The target is a DDE-type integrase/transposase/recombinase.

Target sequence: MATPWPFSVWGIDVIGKITPPASNGHKFILVAIDYFTKWVESASYATLTAVQVAHFIKQNIIYRYGVPNAFVSDNGVHFKGRAAEVLEEFNVQVHKSTVYRPQTNGAVEAANKSIKNILEKTIESSRDWHEKLPLALWG

Starting minibinder: DEELVRELEELAEETNSKELRRALRSMIRAYREAKRRGSGKERVVEKAREVHRAMKRAGYSMEELIEFYIIAGDLLQ

Here is the predicted structure of the unmutated complex.
């Protein structure tokens, strides 16, 4: 299968535990950004399990955009269990964000900070932030 | 952004791959044209893909491919 271009390298991170929870009980946000286009995919959850991370990787990333070359993440704890099995099944590597050159790390940090700021404002503005995520990240 | 272009130029000078060198120079040329015109980013995206393919064929590591991907994305913002 041909690797997608762009959508080939995604940064992925978890925001939470969010207090107070959204009106539907959601307390976590899983966020992925394509580092070429800066396109963002996200989903929210009441609890965040390895099964849900695996489902997000398959449904929100792989099935929509193809199998990327790599994921980049600060924290590997969410890529265990079923999530690790999915990554192995599709032969996709997870790399730590601290491995890259200073100028590359700066670009990763800037993109992540911009998205986190948008999400924090959304969470603060409404108990229904779970419904507003797609609109808040659009643009 | 001129610093990012310099990094690509250094890669073109360092590589023993004629294919990669040509792809990098072609991408840089397309970028400068697009910047001057204010249009034509799609051609730069196409050239970036060619550089990525040439880097894979020349045996560059996944880390080096990821770094190129990020640099190319930043140039196009």
């Amino acid at each position: 299968m041909a690797t997608p271009w762009p959508f080939s390298v995604w940064g992925i991170d978890v925001i939470g535990k969010i207090t107070p929870p959204a009106s539907n009980g959601h307390k976590f946000i899983l966020v992925a950004i394509d580092y070429f286009t800066k396109w963002v995919e996200s989903a929210s959850y009441a609890t965040l399990t390895a099964v849900q991370v695996a489902h997000f990787i398959k449904q929100n990333i792989i099935y929509r955009y193809g199998v990327p070359n790599a994921f980049v993440s600060d924290n590997g704890v969410h890529f265990k269990g079923r999530a690790a099995e999915v990554l192995e099944e599709f032969n996709v590597q997870v790399h730590k964000s601290t491995v890259y050159r200073p100028q590359t790390n700066g670009a990763v940090e800037a993109a992540n900070k911009s998205i986190k700021n948008i999400l924090e404002k959304t969470i603060e503005s409404s108990r229904d932030w779970h419904e507003k995520l797609p609109l808040a990240l659009w643009g | 952004d001129e610093e990012l272009v310099r990094e690509l130029e250094e890669l073109a000078e360092e590589t023993n791959s004629k294919e990669l060198r040509r792809a990098l120079r072609s991408m840089i040329r397309a970028y400068r044209e697009a910047k001057r015109r204010g249009s034509g980013k799609e051609r730069v995206v196409e050239k970036a893909r060619e550089v990525h393919r040439a880097m894979k064929r020349a045996g560059y590591s996944m880390e080096e491919l990821i770094e190129f991907y990020i640099i190319a994305g930043d140039l196009l913002q």

Every structure and binding effect described here, however plausible, was computed rather than measured.

Trial 1, F68Y+Y69F+Q77G, appeared highly detrimental to predicted binding, and the starting design remained the incumbent. The binder's Tyr69, on helix 4, had nestled among the target's Trp5, Val9, Tyr35 and Phe36, hydrogen bonding to Asp34 and the backbone of Phe7 and Ser8. Binder Phe68 had only grazed Trp5, while Gln77 lay against target Lys38. The variant could not be placed reliably. Losing the Tyr69 hydroxyl was a plausible cause, though not an isolated one.

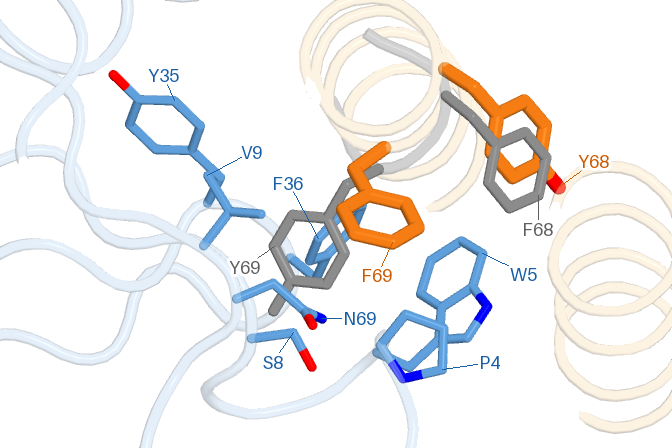
Y69F and F68Y near target Trp5, Ser8 and Phe36, with old side chains gray, new ones orange and target residues blue. Each close-up shows one of several predicted models, with close polar atoms joined by dashes; the text follows the consensus of the predictions, so the two can differ.

For modelled binding to the target, E67L in trial 2 was beneficial, and it was carried forward in the new incumbent. The glutamate had lain against target Tyr100, Arg101 and Thr104; leucine settled on Gln103 and Thr104. The salt bridge to Arg101 passed from binder Glu7 to Glu63, which also gained hydrogen bonds to the Arg101 backbone and Thr104. Removing one of two neighboring acids may have let the other engage better.

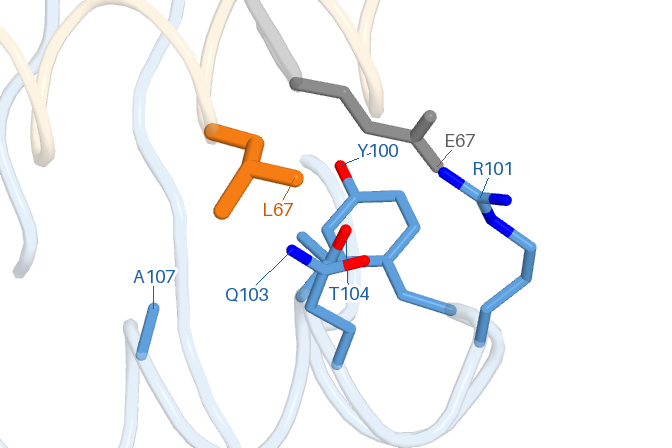
E67L beside target Tyr100, Arg101, Gln103 and Thr104.

With I70S in trial 3, affinity was expected to fall sharply. Binder Ile70 had rested on the target's Tyr35, Ala107 and Val108, and the serine variant found no convincing binding mode. A small hydroxyl-bearing side chain was probably a poor partner for that nonpolar patch.

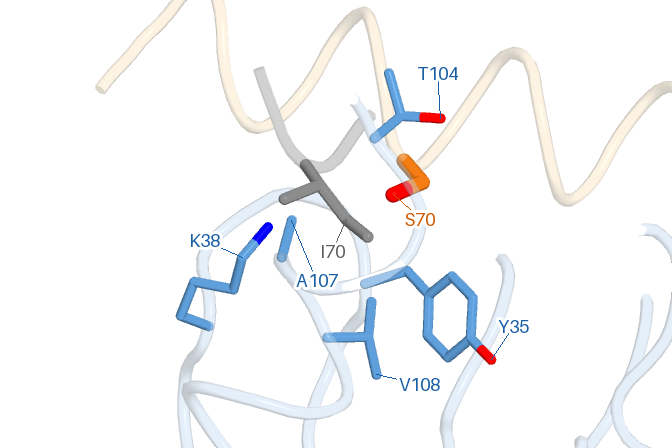
I70S with target Tyr35, Ala107 and Val108.

Trial 4, L67Y+A72V+Q77A, appeared very damaging to computed binding. Tyrosine still met target Gln103 and Thr104, and valine still met Phe36, but the shortened terminal residue let go of Lys38. Elsewhere, binder Val45 lost its backbone hydrogen bond to target Trp5, Ala48 its contact with Phe36, and Glu63 its salt bridge. Added bulk may have shifted the helices, although no single edit could be blamed.

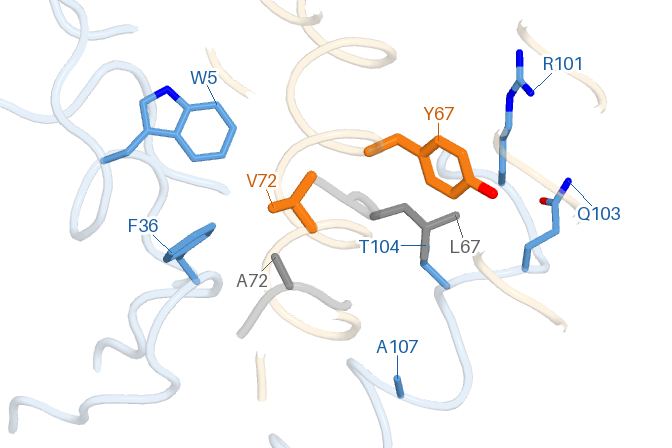
L67Y and A72V with target Phe36, Gln103 and Thr104.

For predicted binding, E64D+Y69F+A72D in trial 5 was severely harmful, leaving no dependable pose. Binder Glu64 had only brushed target Arg101. The other edits removed the hydrogen-bonding hydroxyl of Tyr69 and put a charge where Ala72 had touched target Phe36; either could have been costly.

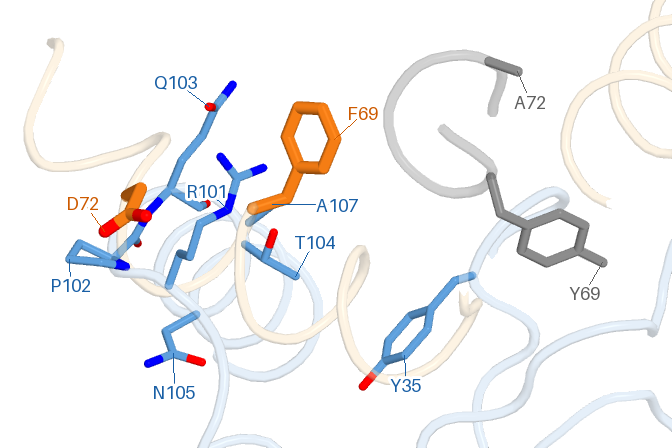
Y69F and A72D, overlaid on the incumbent's pose, with target Tyr35, Arg101 and Thr104.

Given I70L in trial 6, affinity was predicted to drop steeply. Leucine reached the same target residues as isoleucine, Tyr35, Ala107 and Val108, so the contacts did not explain the loss. The patch may be sensitive to where the side chain branches.

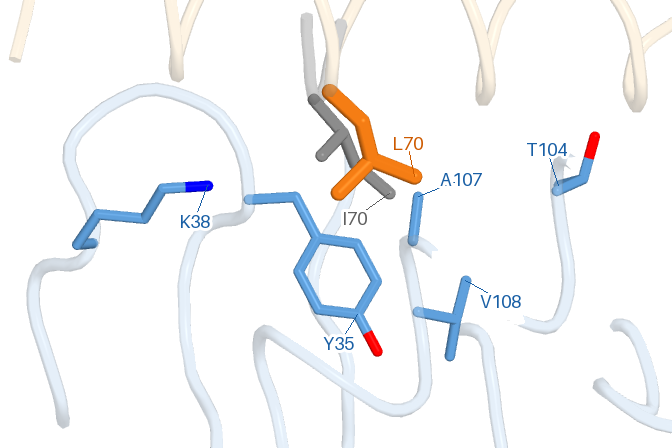
I70L against target Tyr35, Ala107 and Val108.

Trial 7, R49Q+I66L+D74R, appeared strongly detrimental to modelled binding, and the binder's placement became uncertain. Its Arg49 had leaned on target Trp5, its Ile66 on Val9, Val72 and Tyr100, and its Asp74 had paired with Lys38. Reversing a charge beside that lysine looked unfavorable, but its effect could not be separated from the others.

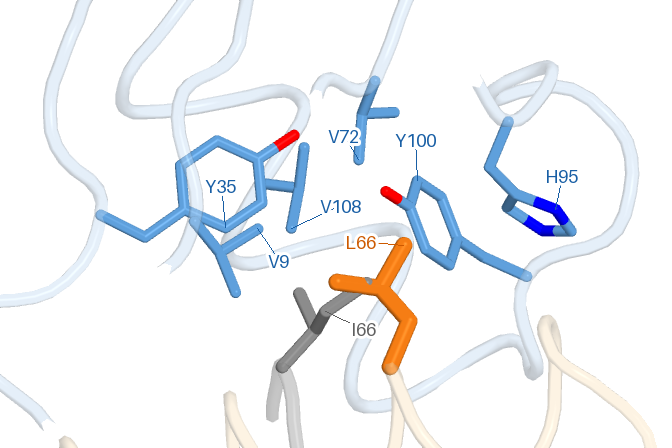
I66L among target Val9, Val72 and Tyr100.

For computed binding, L76Q in trial 8 was harmful. Glutamine kept leucine's contact with target Phe36 and added a hydrogen bond to its backbone. However, binder Val45 lost its bond to target Trp5, and binder Glu63 its polar links to Arg101. The new bond apparently did not pay for these losses.

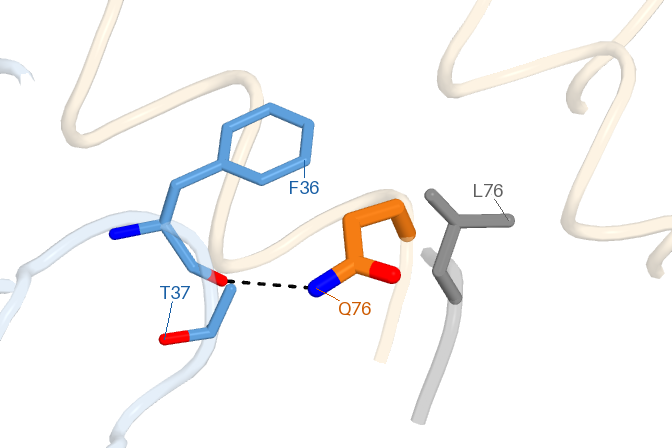
L76Q beside target Phe36 and Thr37.

With R49H+H52Y+K56Q in trial 9, affinity was expected to rise, and all three helix 3 edits joined the incumbent. His49 and Tyr52 lay against target Trp5 as their predecessors had, but the tyrosine also reached target Asn69 and hydrogen bonded to it. Gln56 just brushed Asn69, where lysine had made no lasting contact. The phenol's longer reach was an attractive explanation, though this trial did not isolate it.

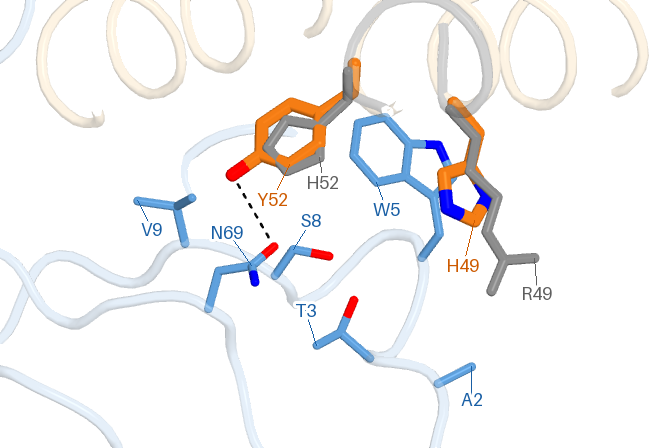
H52Y and R49H with target Trp5 and Asn69.

Trial 10, Y69I, appeared highly detrimental to predicted binding. Isoleucine retained contact with target Trp5, Val9, Tyr35 and Phe36 but surrendered the hydrogen bonds to Phe7, Ser8 and Asp34, and binder Leu67 slipped off Thr104. This single edit suggested that hydrophobic filling was not enough: the pocket seemed to need tyrosine's ring and polar tip.

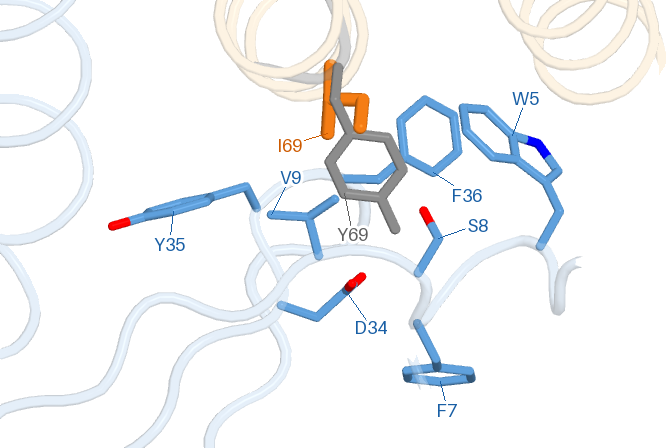
Y69I amid target Trp5, Phe7, Ser8, Asp34 and Phe36.

For modelled binding, M62Q+Y69I+D74W in trial 11 was very harmful, and no trustworthy complex emerged. Besides repeating the costly Y69I, it made position 62 polar where methionine had touched target Ala70 and His95, and removed the acid paired with target Lys38.

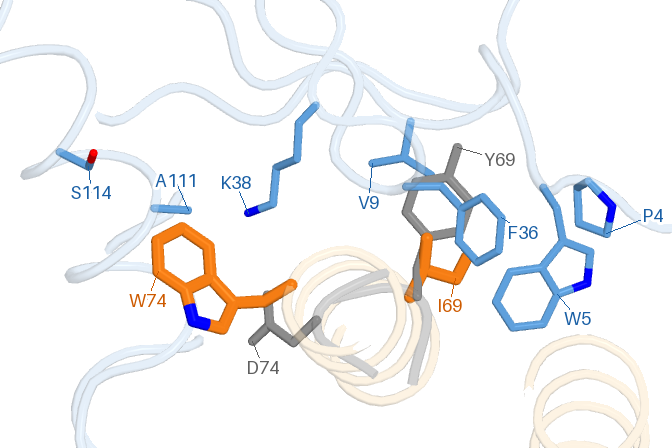
Y69I and D74W with target Trp5, Phe36 and Lys38.

Following L67T in trial 12, affinity was predicted to decrease. Threonine made no persistent contact where leucine had covered target Gln103 and Thr104, and binder Glu63 lost its salt bridge and hydrogen bonds. Leucine therefore seemed to offer more than the absence of a charge, perhaps steadying its neighbor through its own packing.

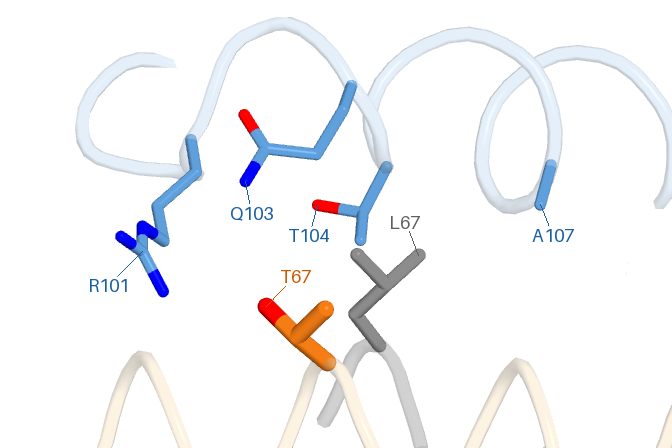
L67T near target Arg101, Gln103 and Thr104.

Trial 13, L67F+Y69F+A72G, appeared deeply unfavorable for computed binding and gave no reliable arrangement. It enlarged the residue facing target Gln103 and Thr104, again removed the binder's Tyr69 hydroxyl, and took away a methyl group from beside target Phe36. Glycine may also have loosened the helix, but the causes were entangled.

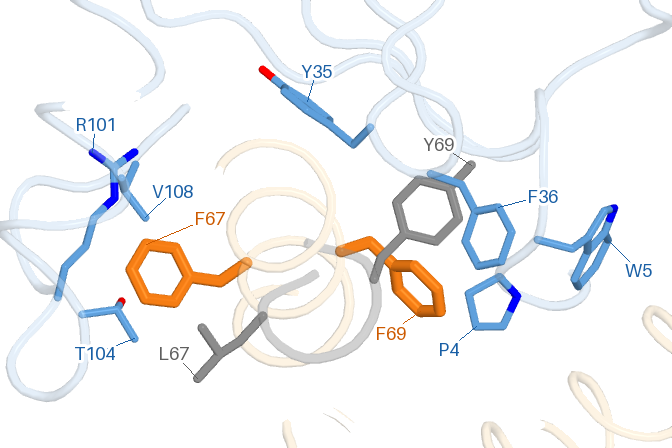
Y69F and L67F with target Trp5, Tyr35, Phe36 and Thr104.

For predicted binding, I70A in trial 14 was harmful. Alanine still touched target Ala107 and Val108 but fell short of Tyr35, and binder Glu63 lost its hydrogen bonds. The penalty was milder than serine or leucine had incurred in the previous incumbent, suggesting that underfilling this site was more tolerable than polarity or a mismatched shape.

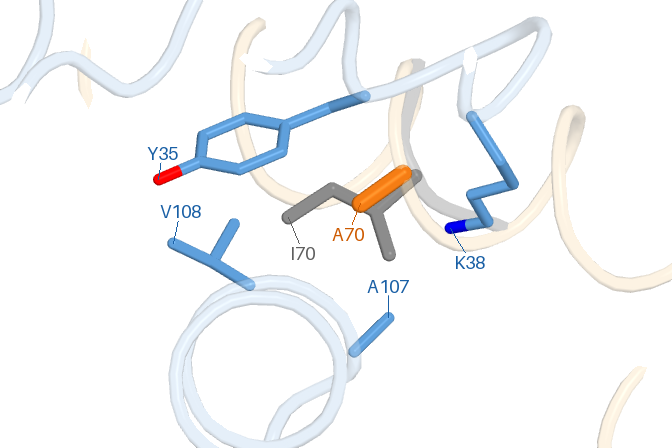
I70A facing target Tyr35, Ala107 and Val108.

With A48Q in trial 15, affinity was expected to decline greatly. Glutamine contacted target Phe36 just as alanine had, so the contacts offered no explanation. A long polar side chain may simply have fitted badly in a space suited to a methyl group.

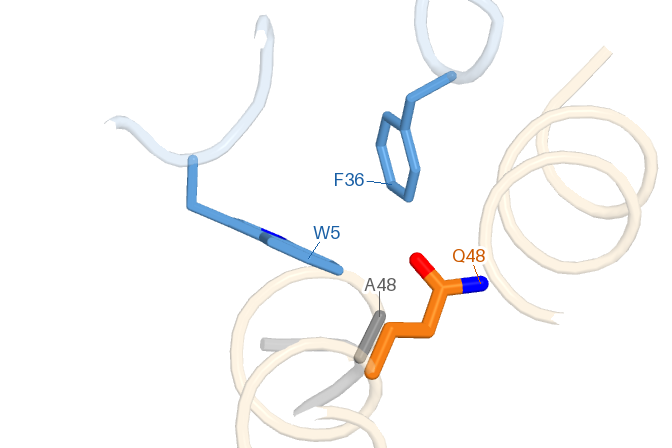
A48Q beside target Trp5 and Phe36.

Trial 16, A48G, appeared detrimental to modelled binding. Glycine lost the contact with target Phe36 and only skimmed Trp5. Taken with the glutamine result, this suggested that alanine was large enough to touch the ring, small enough to fit, and helpful to the helix.

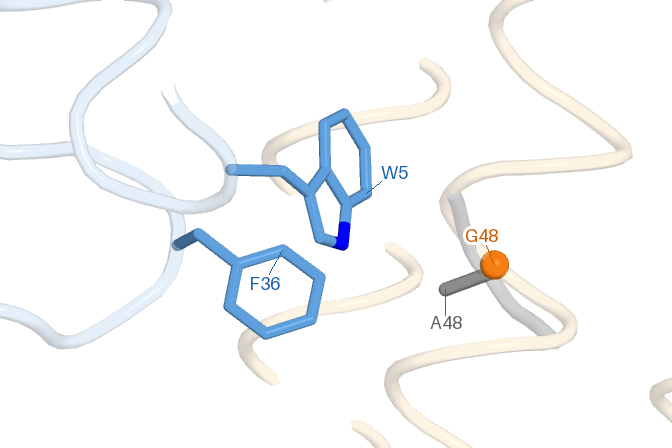
A48G beside target Trp5 and Phe36.

For computed binding, H49L+E63V+I66W in trial 17 was severely harmful, with no credible pose. Binder His49 had rested on target Trp5. Valine could not reproduce Glu63's polar bonds to target Arg101 and Thr104, and tryptophan may have overfilled Ile66's place against target Val72 and Tyr100. Each edit's share remained unknown.

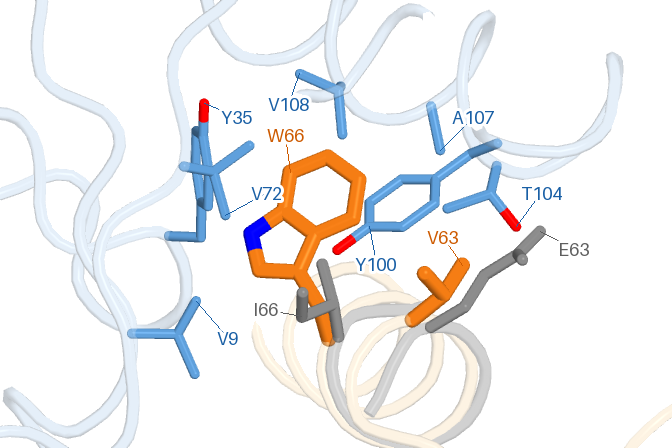
I66W and E63V, overlaid on the incumbent's pose, with target Val72, Tyr100 and Thr104.

Given E63Y+L67Q+Y69W in trial 18, affinity was predicted to plunge, and the binder could not be positioned with confidence. The edits removed the acid facing target Arg101, put an amide by Gln103 and Thor104, and replaced the phenol bonded to Asp34 with a bulkier indole. Any of these might have contributed.

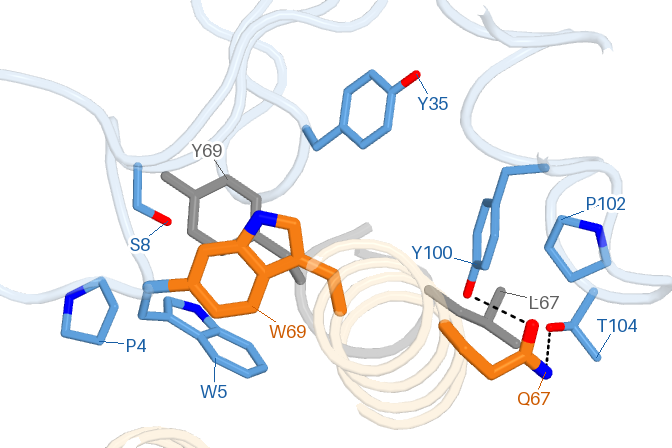
Y69W and L67Q with target Trp5, Ser8, Tyr35 and Thr104.

Trial 19, Y52Q, appeared detrimental to predicted binding. Glutamine stayed against target Trp5 but lost both the packing and the hydrogen bond with Asn69, supporting the idea that tyrosine had contributed to the gain in trial 9.

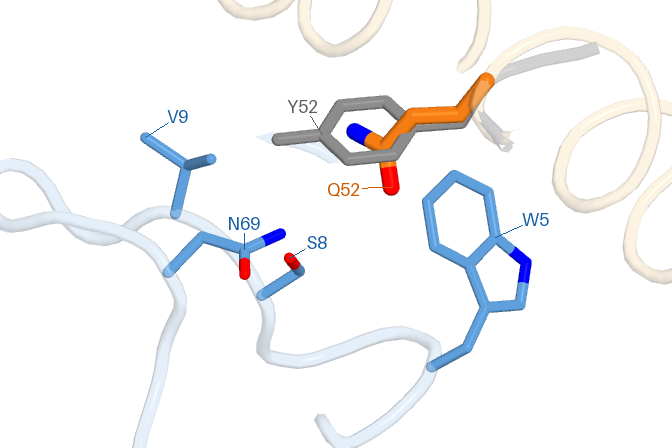
Y52Q with target Trp5 and Asn69.

The best design overall was the incumbent from trial 9, carrying R49H+H52Y+K56Q+E67L. It had a confidently modelled interface and was predicted to bind far better than the start.

Final sequence: DEELVRELEELAEETNSKELRRALRSMIRAYREAKRRGSGKERVVEKAHEVYRAMQRAGYSMEELILFYIIAGDLLQ

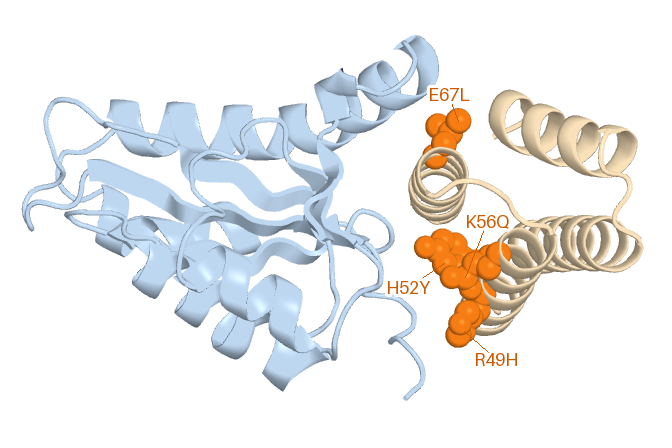
The whole final complex, with the target pale blue, the binder pale orange and side chains that differ from the start as orange spheres.

The predictions favored a binder anchored by Tyr69, with its ring among the target's Trp5, Val9, Tyr35 and Phe36 and hydrogen bonds to Asp34 and the Phe7 and Ser8 backbone. Along the same helix, they preferred isoleucine at 70 for target Tyr35, Ala107 and Val108, leucine at 67 for Gln103 and Thr104, and leucine at 76 for Phe36. On helix 3, they favored a small alanine at 48 against target Phe36 and a tyrosine at 52 spanning Trp5 and Asn69. The binder's Glu63 and Asp74 complemented target Arg101 and Lys38, and its Ile66 supplied nonpolar packing, though none was edited alone. The changes to avoid were replacing Tyr69, making the nonpolar contacts polar, disturbing Glu63's bonds, and altering size or shape at 48 and 70, even by as little as isoleucine to leucine.